# Nanobody designs against a gamma-butyrobetaine hydroxylase-like N-terminal domain-containing protein

Target, from Candidatus Lambdaproteobacteria: MARMPLQFRTKEVFYDGKVNILYQDGTLARFEYFSLRCACVCASCVDEVSGEKILDDSKVAKDIHPLDSAYVGNYGLRIHWSDGHDTGIYNFRWLRESFPHESEKVN

Starting nanobody, numbered sequentially along the chain: QVQLVESGGGLVRTGGSLRLSCAASGSYLRNYVVKWYRQAPGLQREWIATINPFGETTYASSVEGRFTGSRENEETVYLYLNNLEPEDTAVYYCEVILPNSPDYYWGQGTQVTVSS

Folding the sequences together gives this model.
Amino acid sequence: MARMPLQFRTKEVFYDGKVNILYQDGTLARFEYFSLRCACVCASCVDEVSGEKILDDSKVAKDIHPLDSAYVGNYGLRIHWSDGHDTGIYNFRWLRESFPHESEKVN
Amino acid sequence: QVQLVESGGGLVRTGGSLRLSCAASGSYLRNYVVKWYRQAPGLQREWIATINPFGETTYASSVEGRFTGSRENEETVYLYLNNLEPEDTAVYYCEVILPNSPDYYWGQGTQVTVSS
Repeated sequence: MARMPLQFRTKEVFYDGKVNILYQDGTLARFEYFSLRCACVCASCVDEVSGEKILDDSKVAKDIHPLDSAYVGNYGLRIHWSDGHDTGIYNFRWLRESFPHESEKVN
Repeated sequence: QVQLVESGGGLVRTGGSLRLSCAASGSYLRNYVVKWYRQAPGLQREWIATINPFGETTYASSVEGRFTGSRENEETVYLYLNNLEPEDTAVYYCEVILPNSPDYYWGQGTQVTVSS
């Protein structure tokens, strides 16, 4: 019934050394692998009750990269990272709103 | 389930200031995106500010320089309204966007009335 606005729905997700999210309004967000891995908000990376960060960024390999990924519904992306981490979901709207400087209009 | 409560509205004179609050019952707002909107009578709801999880803020041009969003603690996000004008009269709402769930929530709103 209620639908996400076009600027939060994805058209394509692809990998070329960065995670690329093309939104249906023609905006492209590009995330460095290391940055996105460190931004994970799953229960292993962030305390579920307090929201405090558990993950120590200094322990994430600089050459971290995706091994696999999958959509979760139409709202998010799960990435299986090269360090074995696969428990996080990245909400597409949250990504866009949290990191506006990573986005640019591509047409 | 998260319930949002906006507070801090009231009646002020032109040039006055108010501090609005957005808080969630049963949860901290850490790691949520918080957005502020307002709706004047007979008008569409207007986006006015976004406060991301890292405390970075963006503003609509109509309020930039006068309004300031702030994360001062883990439970509450504030919107400071300065140099208020009658045109700022509206119901003010906060919205939160969760990082790892499709859910999002709105509060009930808090009335701001600016008299001349």

All structures and outcomes here were computed predictions, and none was confirmed by experiment.

## Design 1: I97F and L98F

The I97F/L98F variant was predicted to engage the target far less strongly than the starting nanobody did. In CDR3, I97 had rested against the target's helical R93 and W94, while the L98 backbone hydrogen-bonded to target N91. With both phenylalanines, the complex could not be modelled reliably. The rings may have been too bulky, though neither swap could be blamed alone.

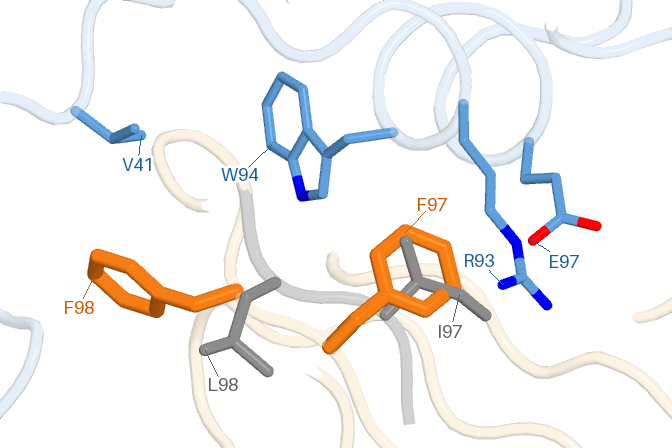
I97F and L98F near target V41, R93, W94 and E97, with old side chains gray, new ones orange and target residues blue. The close-ups each come from a single predicted structure, whose polar contacts are dashed; the text follows the consensus of the predictions, so the two can differ.

## Design 2: Y28S and S101T

Y28S with S101T was expected to leave binding about as it was. In CDR1, Y28 had lain against target V49 and S50. Serine gave up V49 but hydrogen-bonded to the S50 backbone, while T101 in CDR3 kept the backbone bond to target N91. The starting nanobody remained the running best.

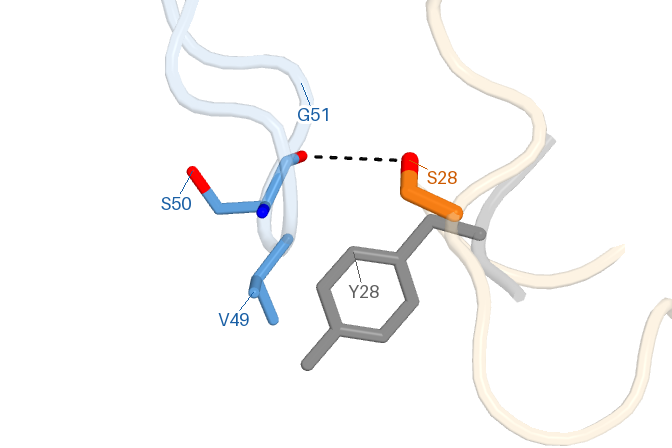
Y28S beside target V49, S50 and G51.

## Design 3: I97K

The model suggested that I97K left affinity far lower than before. No trustworthy placement of this variant emerged. Lysine put a positive charge where isoleucine had met target R93 and W94, so repulsion from the arginine and loss of a compact hydrophobic contact were both plausible causes.

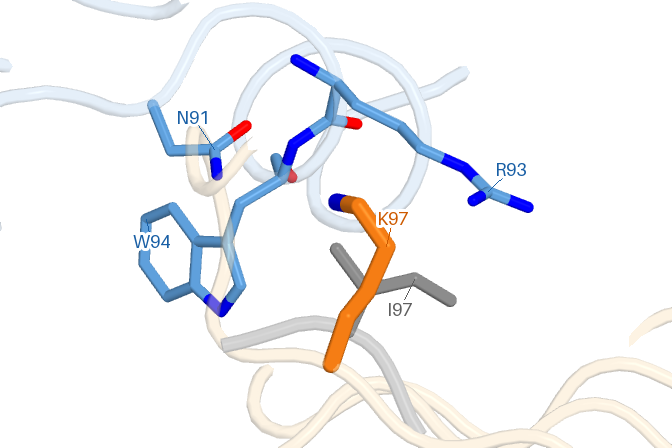
I97K laid onto the earlier design's pose, near target N91, R93 and W94.

## Design 4: N52T and N100M

Judged against the running best, the N52T/N100M variant's predicted hold was firmer. In CDR3, N100 had touched target V41 and hydrogen-bonded to its backbone. Methionine spread across target V41, C42, G88 and I89, a largely nonpolar patch suited to a flexible hydrophobic chain, and its backbone bonded to target Y75.

In CDR2, T52 still touched target S98 but lost asparagine's hydrogen bond, and nearby F54 gained contact with target W94 and S98. The binder's R30 and N31 lost polar links to the target's S50–E52 stretch. Both swaps were carried forward, with their separate shares unresolved.

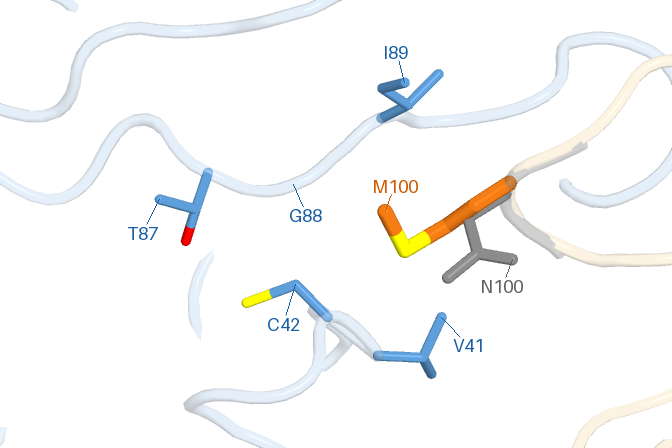
N100M among target V41, C42, T87, G88 and I89.

## Design 5: S101Y

The S101Y variant was predicted to bind about as tightly as the running best. Position 101 reached target N91 through its backbone, which tyrosine did equally well. Binder N31 regained its bond to the backbone of target G51 without an evident benefit, and serine stayed.

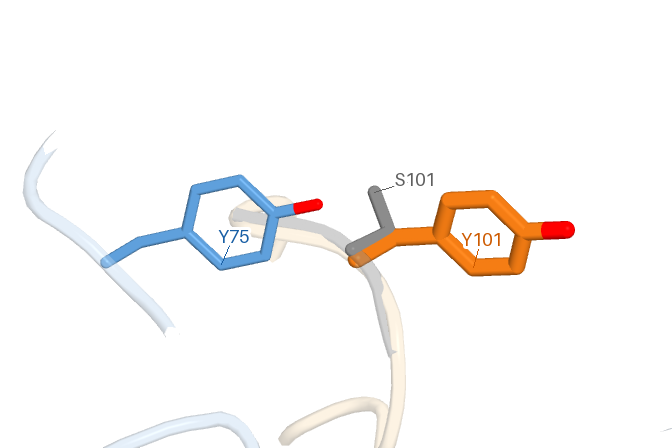
S101Y near target Y75.

## Design 6: V33I

In the prediction, the V33I variant engaged the target far less strongly than the running best did. Both residues at this CDR1 position touched target W94, E97 and S98, so the contacts did not explain the drop. Possibly there was no room against the helix for another methylene.

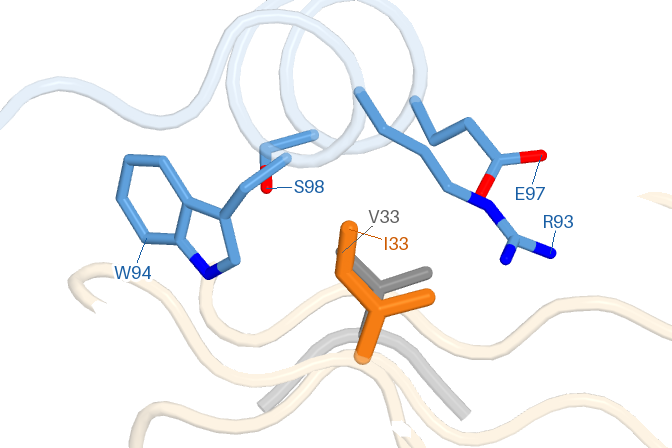
V33I facing target R93, W94, E97 and S98.

## Design 7: P102Y

P102Y was expected to weaken binding greatly. Proline in CDR3 had leaned on target Y75. Tyrosine kept that contact and reached target M4, while binder E74 moved away from the like-charged target E52. These seemingly helpful changes did not account for the result; proline's rigidity may have been holding the loop in shape.

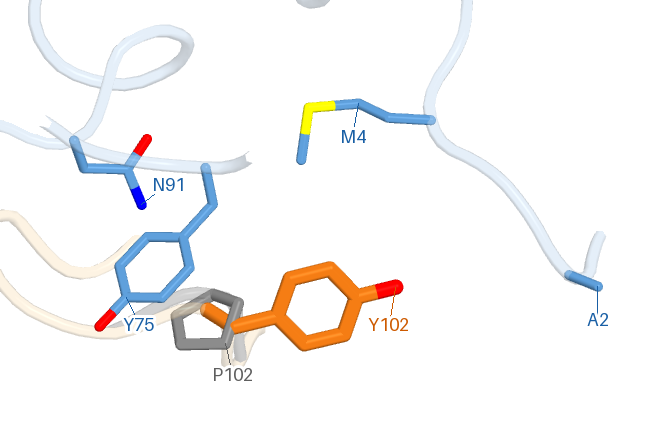
P102Y with target A2, M4, Y75 and N91.

## Design 8: Y104Q

The model suggested that Y104Q left affinity higher than before, and the swap joined the running best. This CDR3 position only grazed target R93 with either residue, although binder N31 recovered its bond to the target G51 backbone. A smaller polar side chain may have suited the arginine's surroundings, but the contacts gave little explanation.

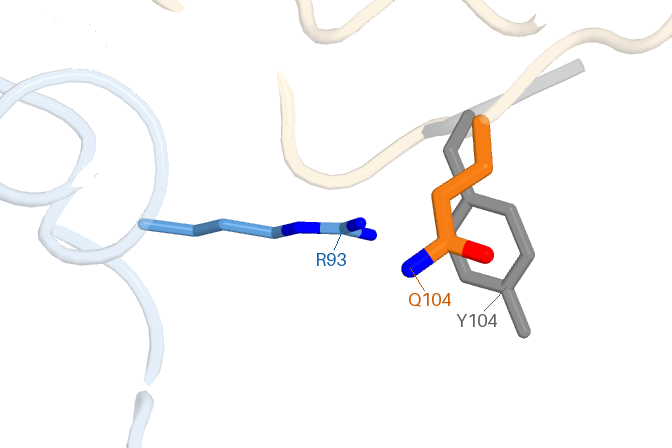
Y104Q near target R93.

## Design 9: Y28H and S101P

Against the running best, the Y28H/S101P variant's modelled hold was much looser. Histidine shifted from target V49 and S50 to S50 and G51, bonding to the G51 backbone. Proline touched target Y75 but, lacking an amide hydrogen, lost serine's backbone bond to target N91.

Binder L98 also lost its N91 bond, and binder V33 and P53 left target W94. New links, including binder D103 to target N91 and binder R30 to target E52, did not compensate. Proline may have distorted CDR3, though it was not tested alone.

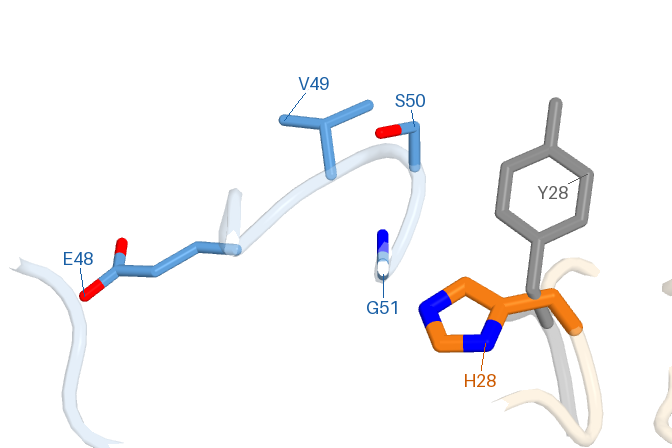
Y28H beside target E48, V49, S50 and G51.

## Design 10: V33Y

The V33Y variant was predicted to bind far less tightly than the running best. Valine had fitted against target W94, E97 and S98, whereas tyrosine yielded no dependable model of the complex. Together with V33I, this suggested a tight size limit.

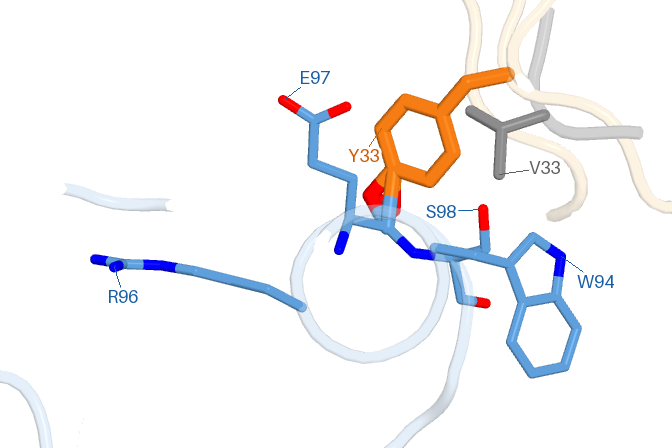
V33Y near target W94, R96, E97 and S98.

## Design 11: E56N and P99F

The E56N/P99F variant was computed to engage the target much less strongly than the running best did. In CDR2, E56 had hydrogen-bonded to target H101, while asparagine merely brushed target S98. In CDR3, F99 kept proline's contacts with target V41 and W94 and its backbone bond to N91, adding C40, C42 and G88 through Y90.

However, binder M100 lost target V41, and the CDR1 contacts were rearranged. The ring may have crowded its neighbour, or the lost histidine bond may have mattered.

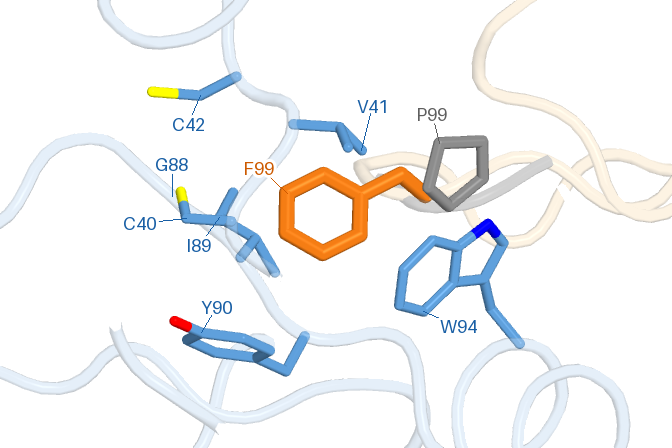
P99F among target C40, V41, C42, G88, I89, Y90 and W94.

## Design 12: M100I

M100I was expected to weaken binding sharply. Isoleucine kept only target I89, losing V41, C42, G88 and the backbone bond to Y75. Binder V33 also left target W94, though binder R30 regained its salt bridge with target E52. Hydrophobicity alone seemed insufficient: a shorter chain branching next to the backbone probably could not follow methionine's path.

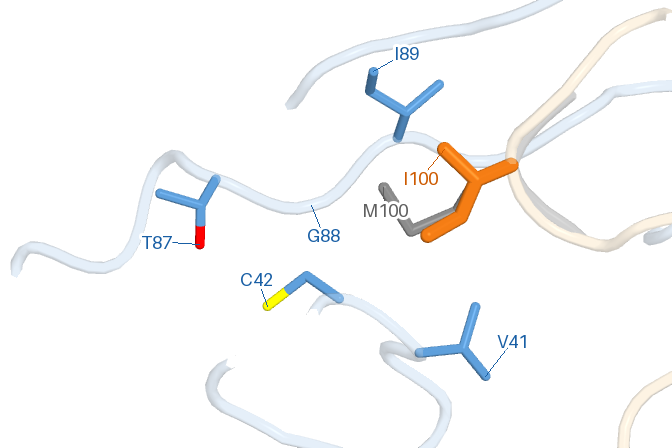
M100I with target V41, C42, T87, G88 and I89.

## Design 13: P99Y

The model suggested that P99Y left affinity far lower than before. Proline had nestled against target V41 and W94 and bonded backbone to backbone with N91, but the tyrosine variant could not be placed with any certainty. As with phenylalanine, a large ring may have overfilled the site or cost the loop its proline-imposed shape.

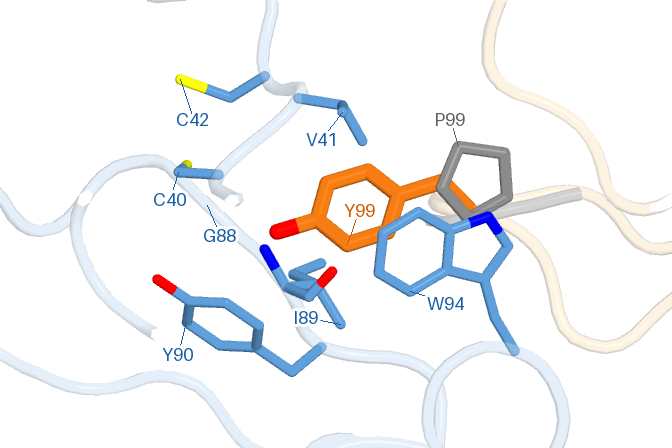
P99Y near target C40, V41, C42, G88, I89, Y90 and W94.

## Design 14: M100N and Q104F

Compared with the running best, the M100N/Q104F variant's predicted hold was looser. Asparagine bonded to the backbone of target V41 and touched I89, but gave up C42, G88 and the Y75 bond. F104, like glutamine, hardly reached target R93. The pair roughly undid two earlier swaps, so either could have contributed.

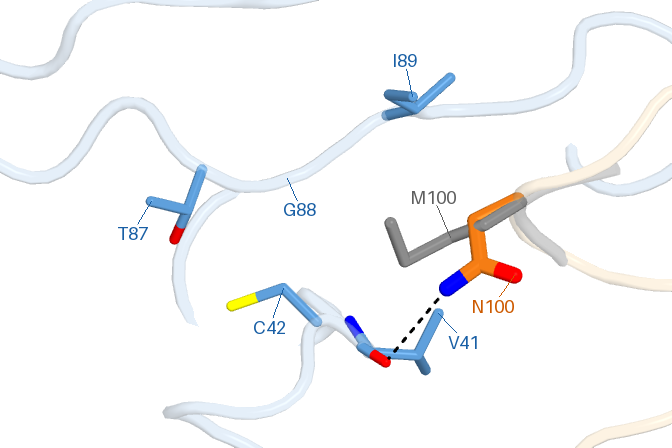
M100N with target V41, C42, T87, G88 and I89.

## Design 15: T52Q

The T52Q variant was predicted to bind much less tightly than the running best. Glutamine still touched target S98, but in CDR1, Y28, R30 and N31 lost contacts with target S50, E52 and G51, respectively. Being longer than threonine or asparagine, it may have nudged the nanobody out of position.

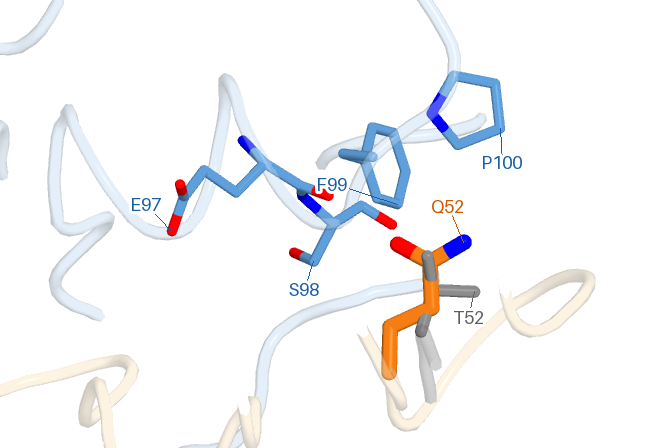
T52Q beside target E97, S98, F99 and P100.

## Design 16: L98W

As modelled, the L98W variant engaged the target far less strongly than the running best did. The backbone bond to target N91 survived and tryptophan added nothing, leaving the loss unexplained by contacts. An aromatic here, also present in design 1, may have disturbed the shape of CDR3.

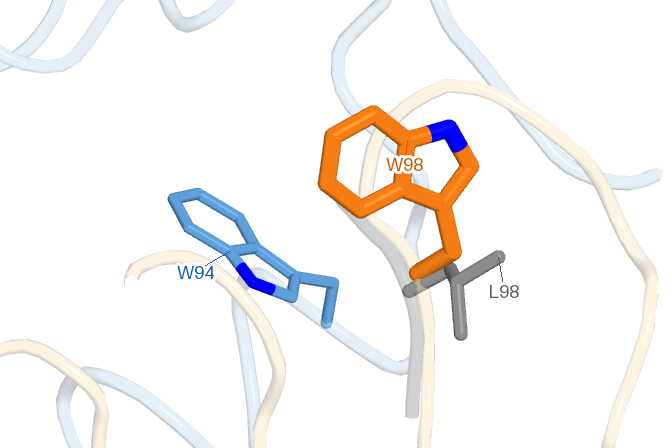
L98W near target W94.

## Design 17: Y28S

Y28S was expected to improve binding, and it was carried forward. Serine again traded tyrosine's contact with target V49 for a hydrogen bond to the S50 backbone, plausibly a good match between a small hydroxyl side chain and an exposed loop. The swap had shown no gain in design 2, alongside S101T and on the starting sequence, so its value seemed to depend on context.

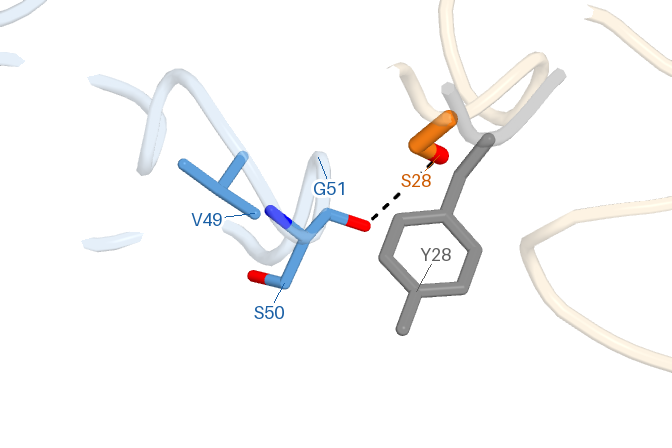
Y28S next to target V49, S50 and G51.

## Design 18: M100L and S101I

The model suggested that M100L with S101I left affinity lower than before. Leucine retained target V41, I89 and the Y75 bond but missed C42 and G88. I101 kept its backbone bond to target N91, while binder P99 lost its own and binder N31 left target V41. Leucine's shorter reach was a plausible cause, though isoleucine could have shared the blame.

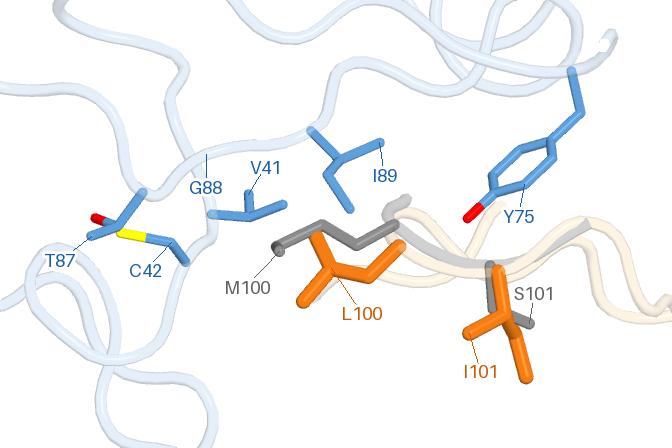
M100L and S101I with target V41, C42, Y75, T87, G88 and I89.

## Design 19: S101T

Judged against the running best, the S101T variant's predicted hold was neither firmer nor looser. Threonine preserved the backbone bond to target N91, as tyrosine had, again suggesting that this side chain contributed little. Serine was retained.

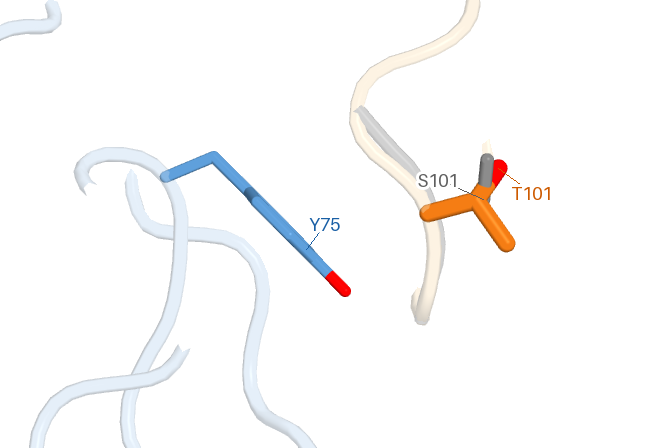
S101T near target Y75.

## The overall best

Design 17, carrying Y28S, N52T, N100M and Y104Q, was the best overall. It was predicted to bind far more strongly than the starting nanobody, with a confidently modelled interface in which its Q104 hydrogen-bonded to target R93.

Final sequence: QVQLVESGGGLVRTGGSLRLSCAASGSSLRNYVVKWYRQAPGLQREWIATITPFGETTYASSVEGRFTGSRENEETVYLYLNNLEPEDTAVYYCEVILPMSPDQYWGQGTQVTVSS

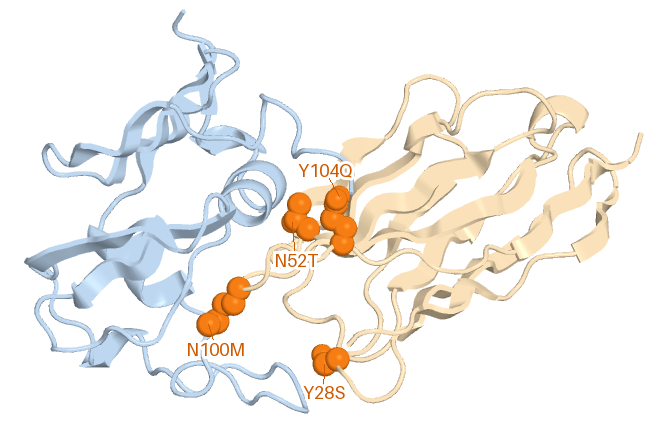
The final complex, with the target pale blue, the binder pale orange and side chains that differ from the start as orange spheres.

## What this target wanted from a binder

The predictions favored compact side chains against the target helix bearing R93, W94, E97 and S98: valine at binder position 33, isoleucine at 97, and a short residue such as threonine at 52. The binder's P53 and F54 also covered this helix. Its K35 and E95 formed salt bridges with target E97 and R93, though none of these four was varied.

In CDR3, they favored a loop whose backbone at 98, 99 and 101 could bond to target N91, with leucine at 98 and prolines at 99 and 102. Long, unbranched methionine at 100 best covered target V41, C42, G88 and I89. At the edges, small polar serine at 28 and glutamine at 104 were preferred to tyrosine, and 101 tolerated serine, threonine or tyrosine.

The predictions argued against larger residues at 33 and 52, positive charge at 97, aromatics at 97 through 99 or at 102, and branched replacements at 100. Proline at 101 and asparagine at 56 were suspect, but appeared only in paired swaps. Extra contacts from a bulky ring did not by themselves raise predicted affinity.